Substitutions in a minibinder against MutT

The target was the 8-oxo-dGTP pyrophosphatase MutT, a NUDIX family enzyme from Actinomycetes.

Target sequence: MRVRALLLRAGSPFAQLWFRIRKPTTFGVKALLRQADGHFLVVRHSYADTRRWSLPGGGYKPTRETPAEAAAREIHEELGIALPAEAFTVLDTTVTTLEGKHDTLTTLAATAAEGTLRLSPEIAEARWVGDLAELGEAPVSQWLVRALASI

Starting binder sequence: SSELLAALRILREAARRNPRFAPLYEQGVRILAEKAEGDEDFADRLARIEKGEDSGDDVAAFVAMMEKMSDEEFAEQGFSSMRDVLEFFVREEQ

Backbone model:
């Protein structure tokens, strides 16, 4: 194990940077978009956990933008939907931990007008549905379920 | 694991700065995408890395340091080159 032991030596520039890199605190947003008739938008990703229906969203740096600004940016990037940040209302903020790494996830809601979606490559499918039952037996994101329960 | 996502962040930044490393990054993505199936939280974090939304100054500093290191400096760390370090990170994901 020549490499791992040496990489982790105290005082090594590799070790100092590696220890900081491996345990970041991260921040994310998820957006529940609803039409006036109550239909809401669900997405599936094209590359990982591809069978799960979830909310659009992504990561952000809180020193650079608010959760609402991040949600507006993400839904524009992923779906081509243009909404101002003030259209978003925070539903919930939760901290999760994966192997010692903390992630702060903020779920927001906004009303979106009906229109043509423009999907980024990371989105395999996007659908407006009136009910989770329309998704059949496909796995559903815990965050989608929680967001619906809070509106 | 947490180390797998950290390794991928380094691979992504290296590939962004030098396209010759793109195949190593793509290999890392494939390995982690298989591990992410059925794991919503891991999949979410992987997606943020692929979108560049989980990059940080420390990752950029690590990659920049390697770009400036001499062969002798790599040898002092137990590596032959920057590619050797990046290949190590891919191996650790498997």
């Amino acid at each position: 194990m020549r490499v791992r032991a040496l990489l982790l030596r105290a005082g090594s520039p590799f070790a100092q940077l590696w220890f900081r890199i491996r345990k970041p605190t991260t921040f994310g947003v998820k957006a529940l978009l609803r039409q006036a008739d109550g239909h809401f938008l669900v997405v599936r990703h094209s590359y990982a956990d591809t069978r799960r229906w979830s909310l659009p969203g992504g990561g952000y740096k809180p020193t650079r933008e608010t959760p609402a600004e991040a949600a507006a940016r993400e839904i524009h990037e992923e779906l081509g939907i243009a909404l101002p940040a003030e259209a978003f209302t925070v539903l919930d903020t939760t901290v999760t931990t994966l192997e010692g790494k903390h992630d702060t996830l903020t779920t927001l809601a906004a009303t979106a007008a009906e229109g043509t979606l423009r999907l980024s490559p990371e989105i395999a499918e996007a659908r407006w549905v009136g009910d989770l039952a329309e998704l059949g037996e496909a796995p559903v994101s815990q965050w989608l379920v929680r967001a619906l329960a809070s509106i | 694991s947490s180390e797998l996502l950290a390794a991928l962040r380094i691979l992504r930044e290296a590939a962004r700065r030098n396209p010759r490393f793109a195949p190593l990054y793509e290999q890392g993505v494939r390995i982690l995408a298989e591990k992410a199936e059925g794991d919503e939280d891991f999949a979410d974090r992987l997606a943020r890395i692929e979108k560049g939304e989980d990059s940080g100054d420390d990752v950029a500093a690590f990659v920049a340091m390697m770009e400036k290191m001499s062969d002798e400096e790599f040898a002092e760390q137990g590596f032959s080159s920057m590619r050797d370090v990046l290949e190590f990170f891919v191996r650790e994901e498997q």

None of these binders was made or assayed, and all structures and effects on binding are predictions.

In round 1, Q77R scored far below the starting design, which served as the template. Gln77, in the binder's fifth helix, had only grazed the target's Leu6 and Ser12. With a longer, positively charged arginine there, the binder could not be placed reliably on the target, an effect that such light contacts did not explain.

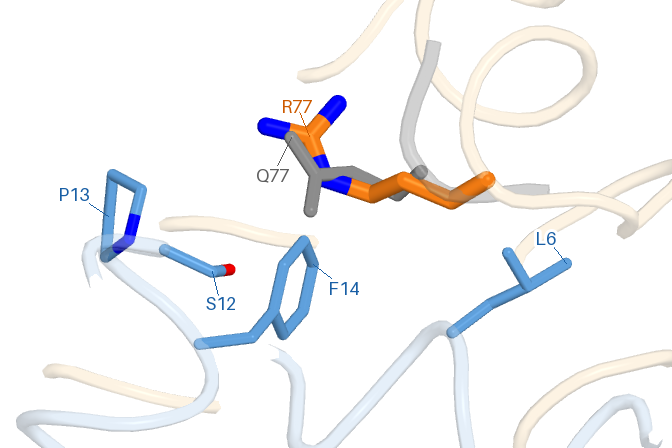
Q77R near target Leu6, Ser12, Pro13 and Phe14, with the old side chain in gray, the new one in orange and target residues in blue. Each close-up shows one of several predicted models, with close polar atoms joined by dashes; the description keeps to bonds found in a majority of the models.

Round 2 tried G38E, which scored level with the template and was not kept. Gly38, in a binder loop, had hydrogen-bonded through its backbone to the target's Asp49, whereas the glutamate found no lasting partner. Elsewhere, binder Phe89 gained packing against target Leu6 while binder Ala43 lost it against target Ala48, so gains and losses may have cancelled.

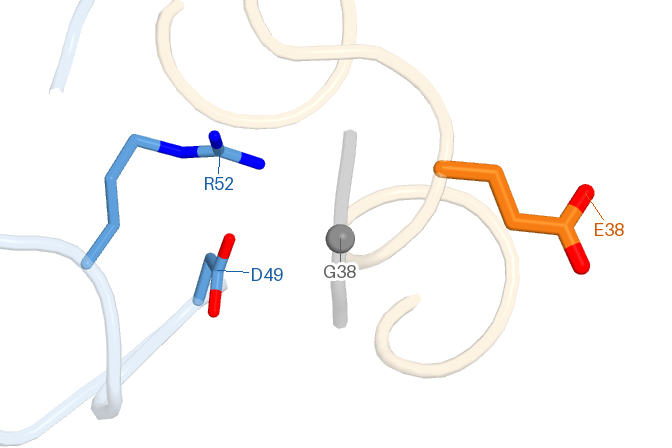
G38E with target Asp49 and Arg52.

D44N, in round 3, was predicted to destabilize the complex severely. Asp44, in the binder's third helix, had formed a salt bridge with Lys30 on a target strand, and the variant had no dependable binding mode. Asparagine is nearly the same size as aspartate but neutral, which suggests that the negative charge was what mattered.

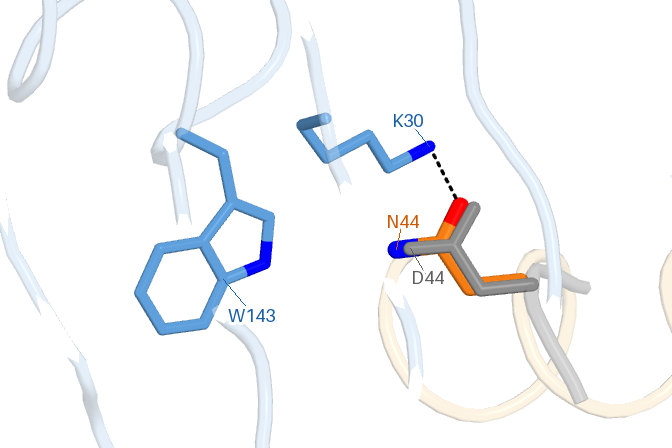
D44N with target Lys30 and Trp143.

In round 4, Q77F scored far below the template. An aromatic ring might seem suited to the target's Leu6, which the glutamine had brushed, yet no convincing complex emerged. Since a hydrophobic side chain fared as badly as a charged one, charge alone was unlikely to be the difficulty.

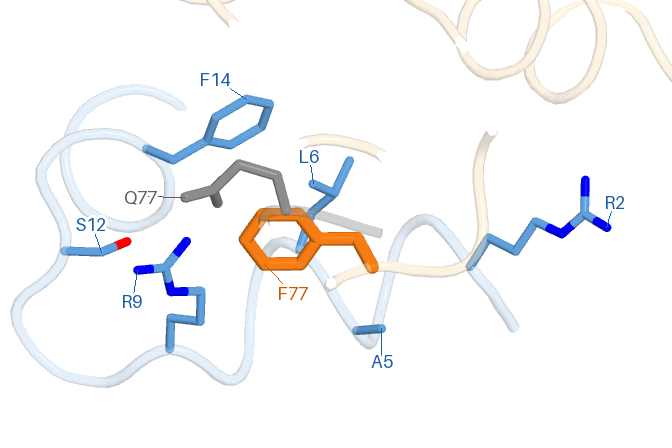
Q77F with target residues including Leu6, Arg9, Ser12 and Phe14.

Round 5 introduced F62V, and the predicted result was a large destabilization. Phe62, in the binder's fourth helix, had rested against Phe14, Leu17 and Ile21, which form a hydrophobic face on a target helix. The variant's position on the target was uncertain. Valine is much smaller and less favorable in helices, and probably could not cover that face.

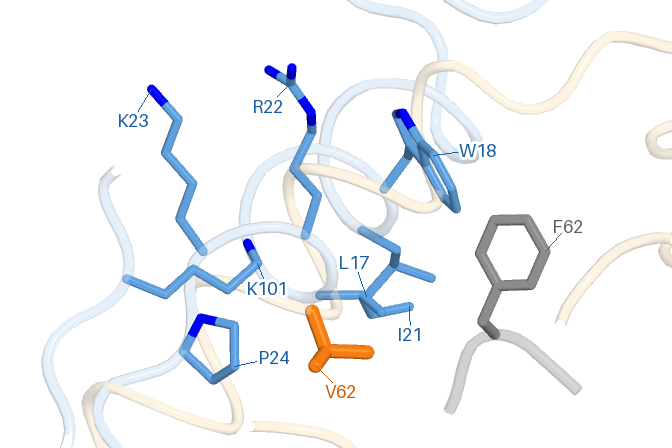
F62V, overlaid on the template's pose, with target residues including Leu17, Trp18 and Ile21.

A47R, in round 6, was predicted to stabilize the complex and was carried forward in a new template. Ala47, in the binder's third helix, had touched only the target's Tyr47. The arginine lay along target His45, Tyr47 and Ala48 and hydrogen-bonded to the backbone of Ala48, so its length and polar tip probably reached surface that a methyl group could not.

Other contacts shifted as well. Binder Asp41 gained a hydrogen bond to target Trp143, for example, while binder Lys51 lost its bond to the backbone of target Gly57.

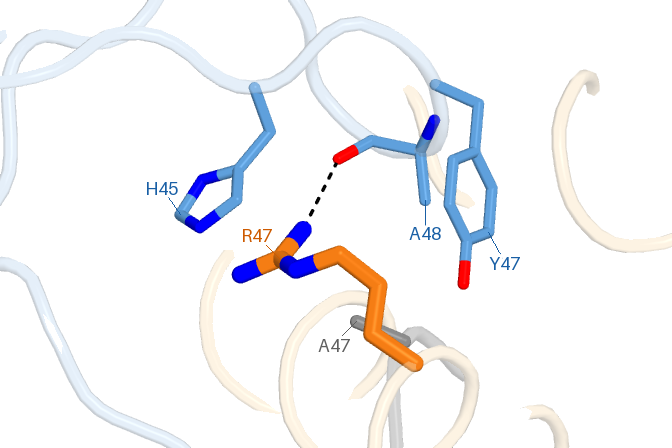
A47R with target His45, Tyr47 and Ala48.

In round 7, E40Q scored far below the new template. Glu40, in the binder's third helix, had packed against the target's Arg52 and Ser141 and hydrogen-bonded to Ser141 and the backbone of Gln142. Glutamine keeps the shape and can still form hydrogen bonds, yet it gave no reliable complex. The site probably favored a carboxylate, which is a stronger acceptor and complements the nearby arginine.

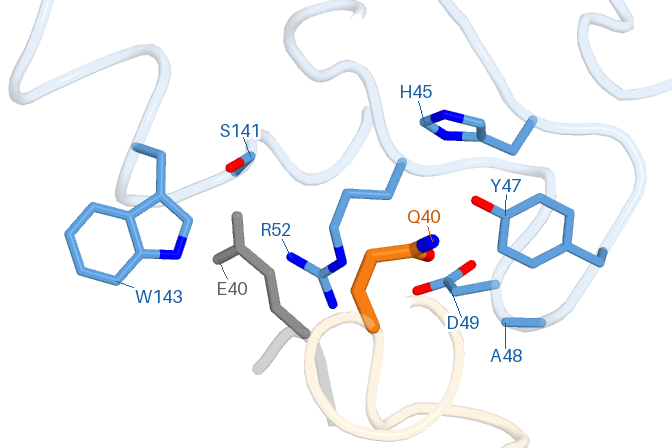
E40Q with target residues including Arg52, Ser141 and Trp143.

Round 8, I10V, left the predicted stability about the same, and the template stood. Ile10, in the binder's first helix, had sat against the target's Trp18 and Ile21, which the shorter valine scarcely reached. Binder Arg45 meanwhile gained a hydrogen bond to target Thr96. Either the lost packing mattered little or the new bond offset it.

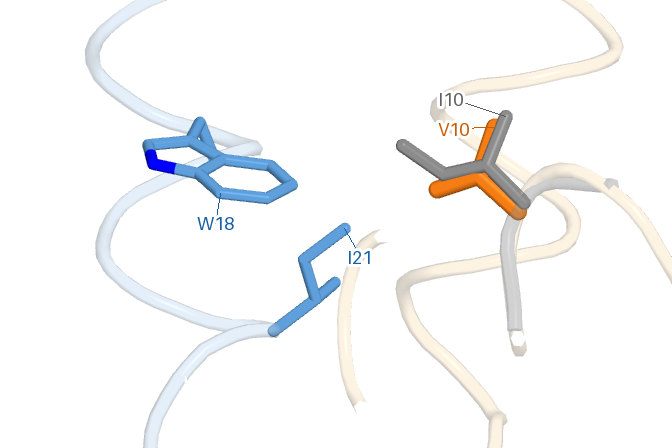
I10V with target Trp18 and Ile21.

Round 9 repeated Q77R on the template carrying Arg47, and the variant scored far below it. Here binder Gln77 had packed against the target's Phe14. Arginine again left the binding mode unresolved, so the gain at position 47 did not make this substitution tolerable.

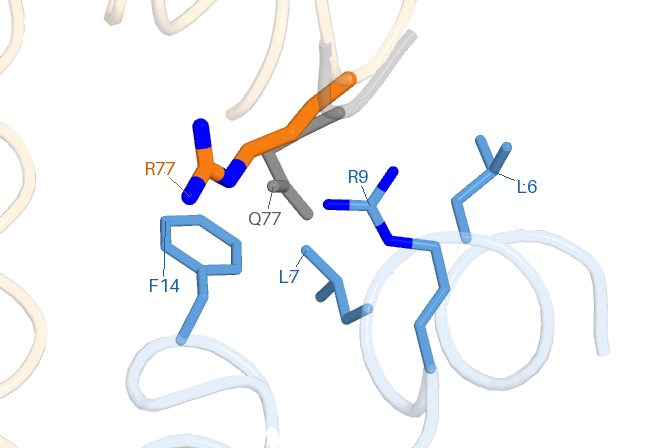
Q77R, overlaid on the template's pose, with target Leu6, Leu7, Arg9 and Phe14.

A36R, in round 10, scored on a par with the template and was set aside. Ala36, in the binder's second helix, had contacted the target's Ala48, while the arginine instead skimmed target Leu98 and Glu99. The binder's first helix gained contacts with that same pair, but the losses included the salt bridge from binder Glu3 to target Arg4 and the bond from binder Gly38 to target Asp49. The exchange appeared roughly even.

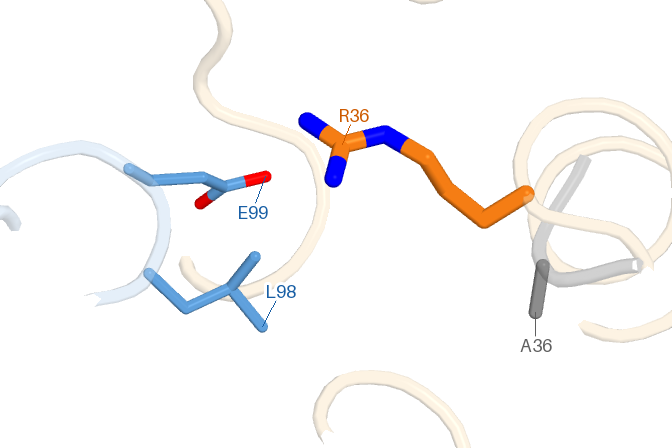
A36R with target Leu98 and Glu99, the earlier binder overlaid on the variant's pose.

In round 11, D54Y was predicted to destabilize the complex greatly. Asp54, in a binder loop, had made only glancing contact with the target's Thr25, Thr26 and Lys61, and the variant could not be positioned with confidence. The contacts offered no clear reason. Aspartate may have supported the loop's shape, or tyrosine may have been too bulky.

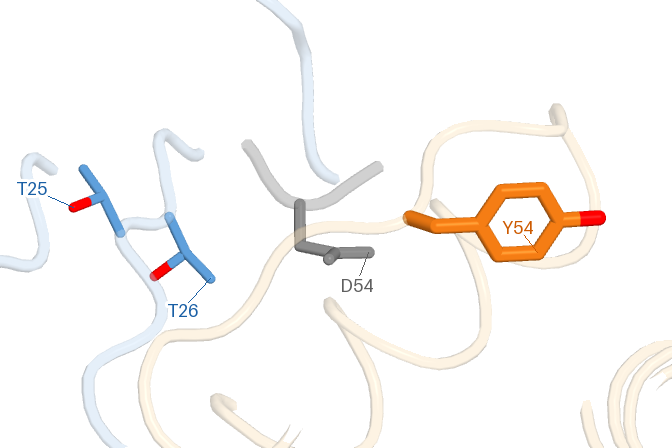
D54Y, overlaid on the template's pose, with target Thr25 and Thr26.

Round 12 tried E40V, which scored far below the template. Valine's short, nonpolar side chain cannot reproduce the glutamate's hydrogen bonds to target Ser141 and Gln142, and no trustworthy complex was obtained. Together with E40Q, this pointed to a need for negative charge at binder position 40.

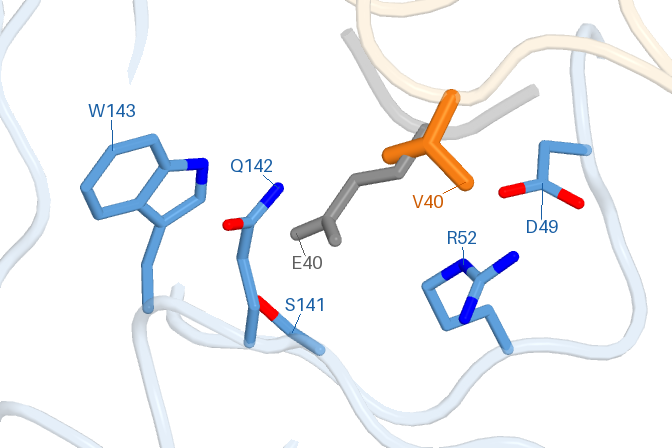
E40V, overlaid on the template's pose, with target residues including Arg52, Ser141 and Gln142.

E37I, in round 13, scored above the template and joined A47R in the design carried forward. Glu37, in a binder loop, had hydrogen-bonded to the backbones of target Asp49 and Thr50 and to the Thr50 side chain, but this held its negative charge close to that of Asp49. Isoleucine gave up those bonds and only brushed Asp49, so relief of the repulsion plausibly outweighed their loss.

Hydrogen bonds also returned between binder Lys51 and the backbone of target Gly57, and between the backbone of binder Ser55 and target Lys61. These may have contributed.

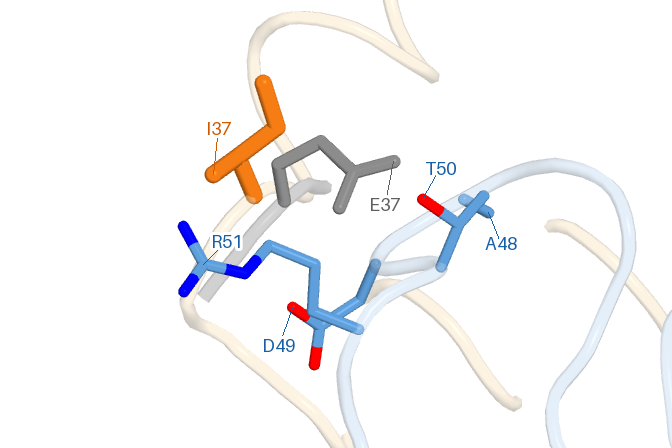
E37I with target Ala48, Asp49, Thr50 and Arg51.

In round 14, Q77I was predicted to destabilize the complex sharply. Binder Gln77 had again lain against the target's Phe14. Although isoleucine is a reasonable partner for an aromatic ring, the variant had no well-defined placement. Basic, aromatic and aliphatic replacements had now all fared poorly, suggesting that glutamine's particular shape or polarity mattered.

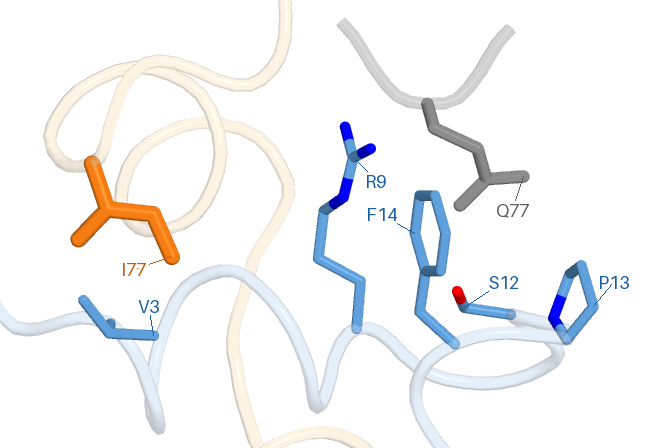
Q77I, overlaid on the template's pose, with target residues including Ser12, Pro13 and Phe14.

Round 15 returned to Q77R, now alongside Ile37 and Arg47, and it scored far below the template once more. Replacing the glutamine that lay on target Phe14 again left no credible complex. The same result on different templates implied that the intolerance belonged to the position itself.

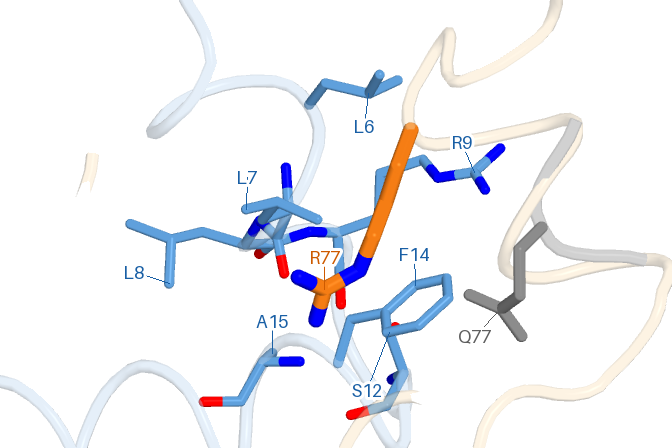
Q77R, overlaid on the template's pose, with target residues including Leu6, Arg9 and Phe14.

S55D, in round 16, was predicted to stabilize the complex and entered the template. Both residues at this binder loop position hydrogen-bonded through the backbone to the target's Lys61, so the direct contact did not explain the gain. A negative charge near the lysine may have helped, although no salt bridge appeared. Farther away, binder Gly78 and Phe79 gained contacts with target Arg2, and binder Ser2 shifted its packing from target Glu99 to Lys101.

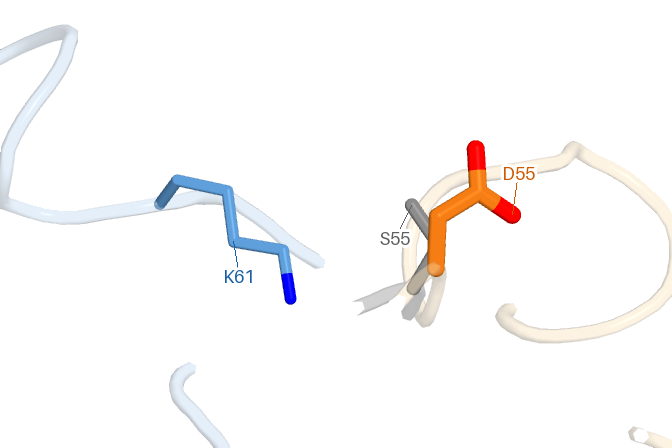
S55D with target Lys61.

Round 17 revisited I10V, which scored about even with the updated template and was not adopted. Valine again loosened the packing against target Trp18 and Ile21. Among other shifts, binder Glu76 gained a salt bridge to target Arg9 while binder Glu3 lost its bridge to target Arg4. As before, the position tolerated slight shortening.

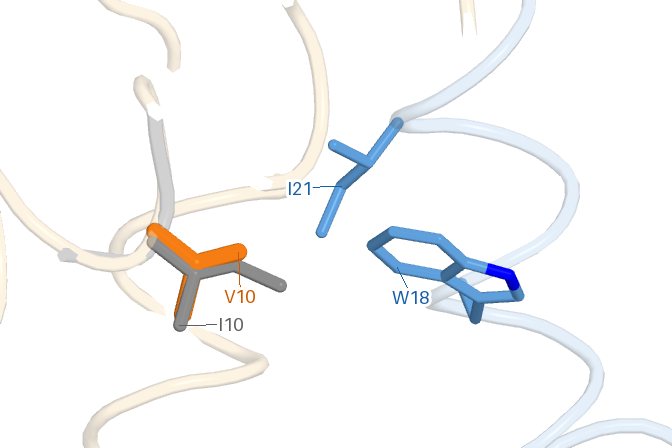
I10V beside target Trp18 and Ile21.

The best design therefore carried E37I, A47R and S55D. It scored far above the starting design, and its interface was predicted with confidence.

Final binder sequence: SSELLAALRILREAARRNPRFAPLYEQGVRILAEKAIGDEDFADRLRRIEKGEDDGDDVAAFVAMMEKMSDEEFAEQGFSSMRDVLEFFVREEQ

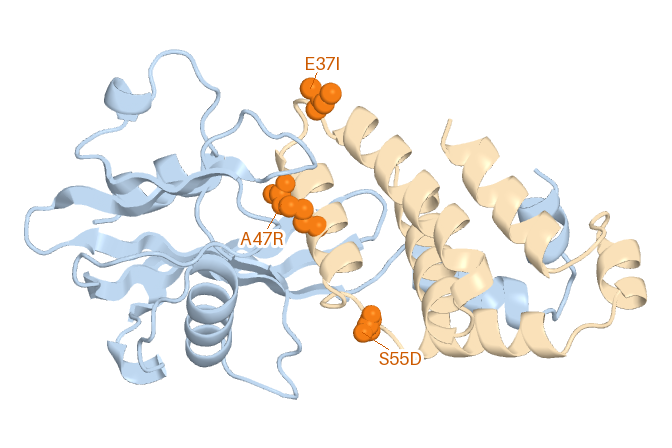
The whole final complex, with the target in pale blue, the binder in pale orange and the side chains that differ from the start as orange spheres.

For this target, the predictions favored a binder that combined hydrophobic packing with well-placed charges. The target helix bearing Phe14, Leu17, Trp18 and Ile21 was best served by a large hydrophobic side chain at binder position 62, as in Phe62, whereas position 10 accepted isoleucine or valine. The binder's third helix appeared to need acidic residues at position 40, facing target Arg52, Ser141 and Gln142, and at position 44, facing target Lys30. Arginine was preferred to alanine at position 47, where it reached target His45, Tyr47 and the Ala48 backbone. Binder Arg48, Lys51 and Asp58 formed further modelled salt bridges but were never varied.

In the binder's loops, the predictions favored uncharged isoleucine over glutamate at position 37, beside target Asp49, and aspartate over serine at position 55, near target Lys61. They argued against neutralizing binder Glu40 or Asp44, shrinking Phe62 to valine, or putting tyrosine in place of Asp54. They also favored keeping binder Gln77, whose modest contacts gave little warning of how poorly every tested replacement would score.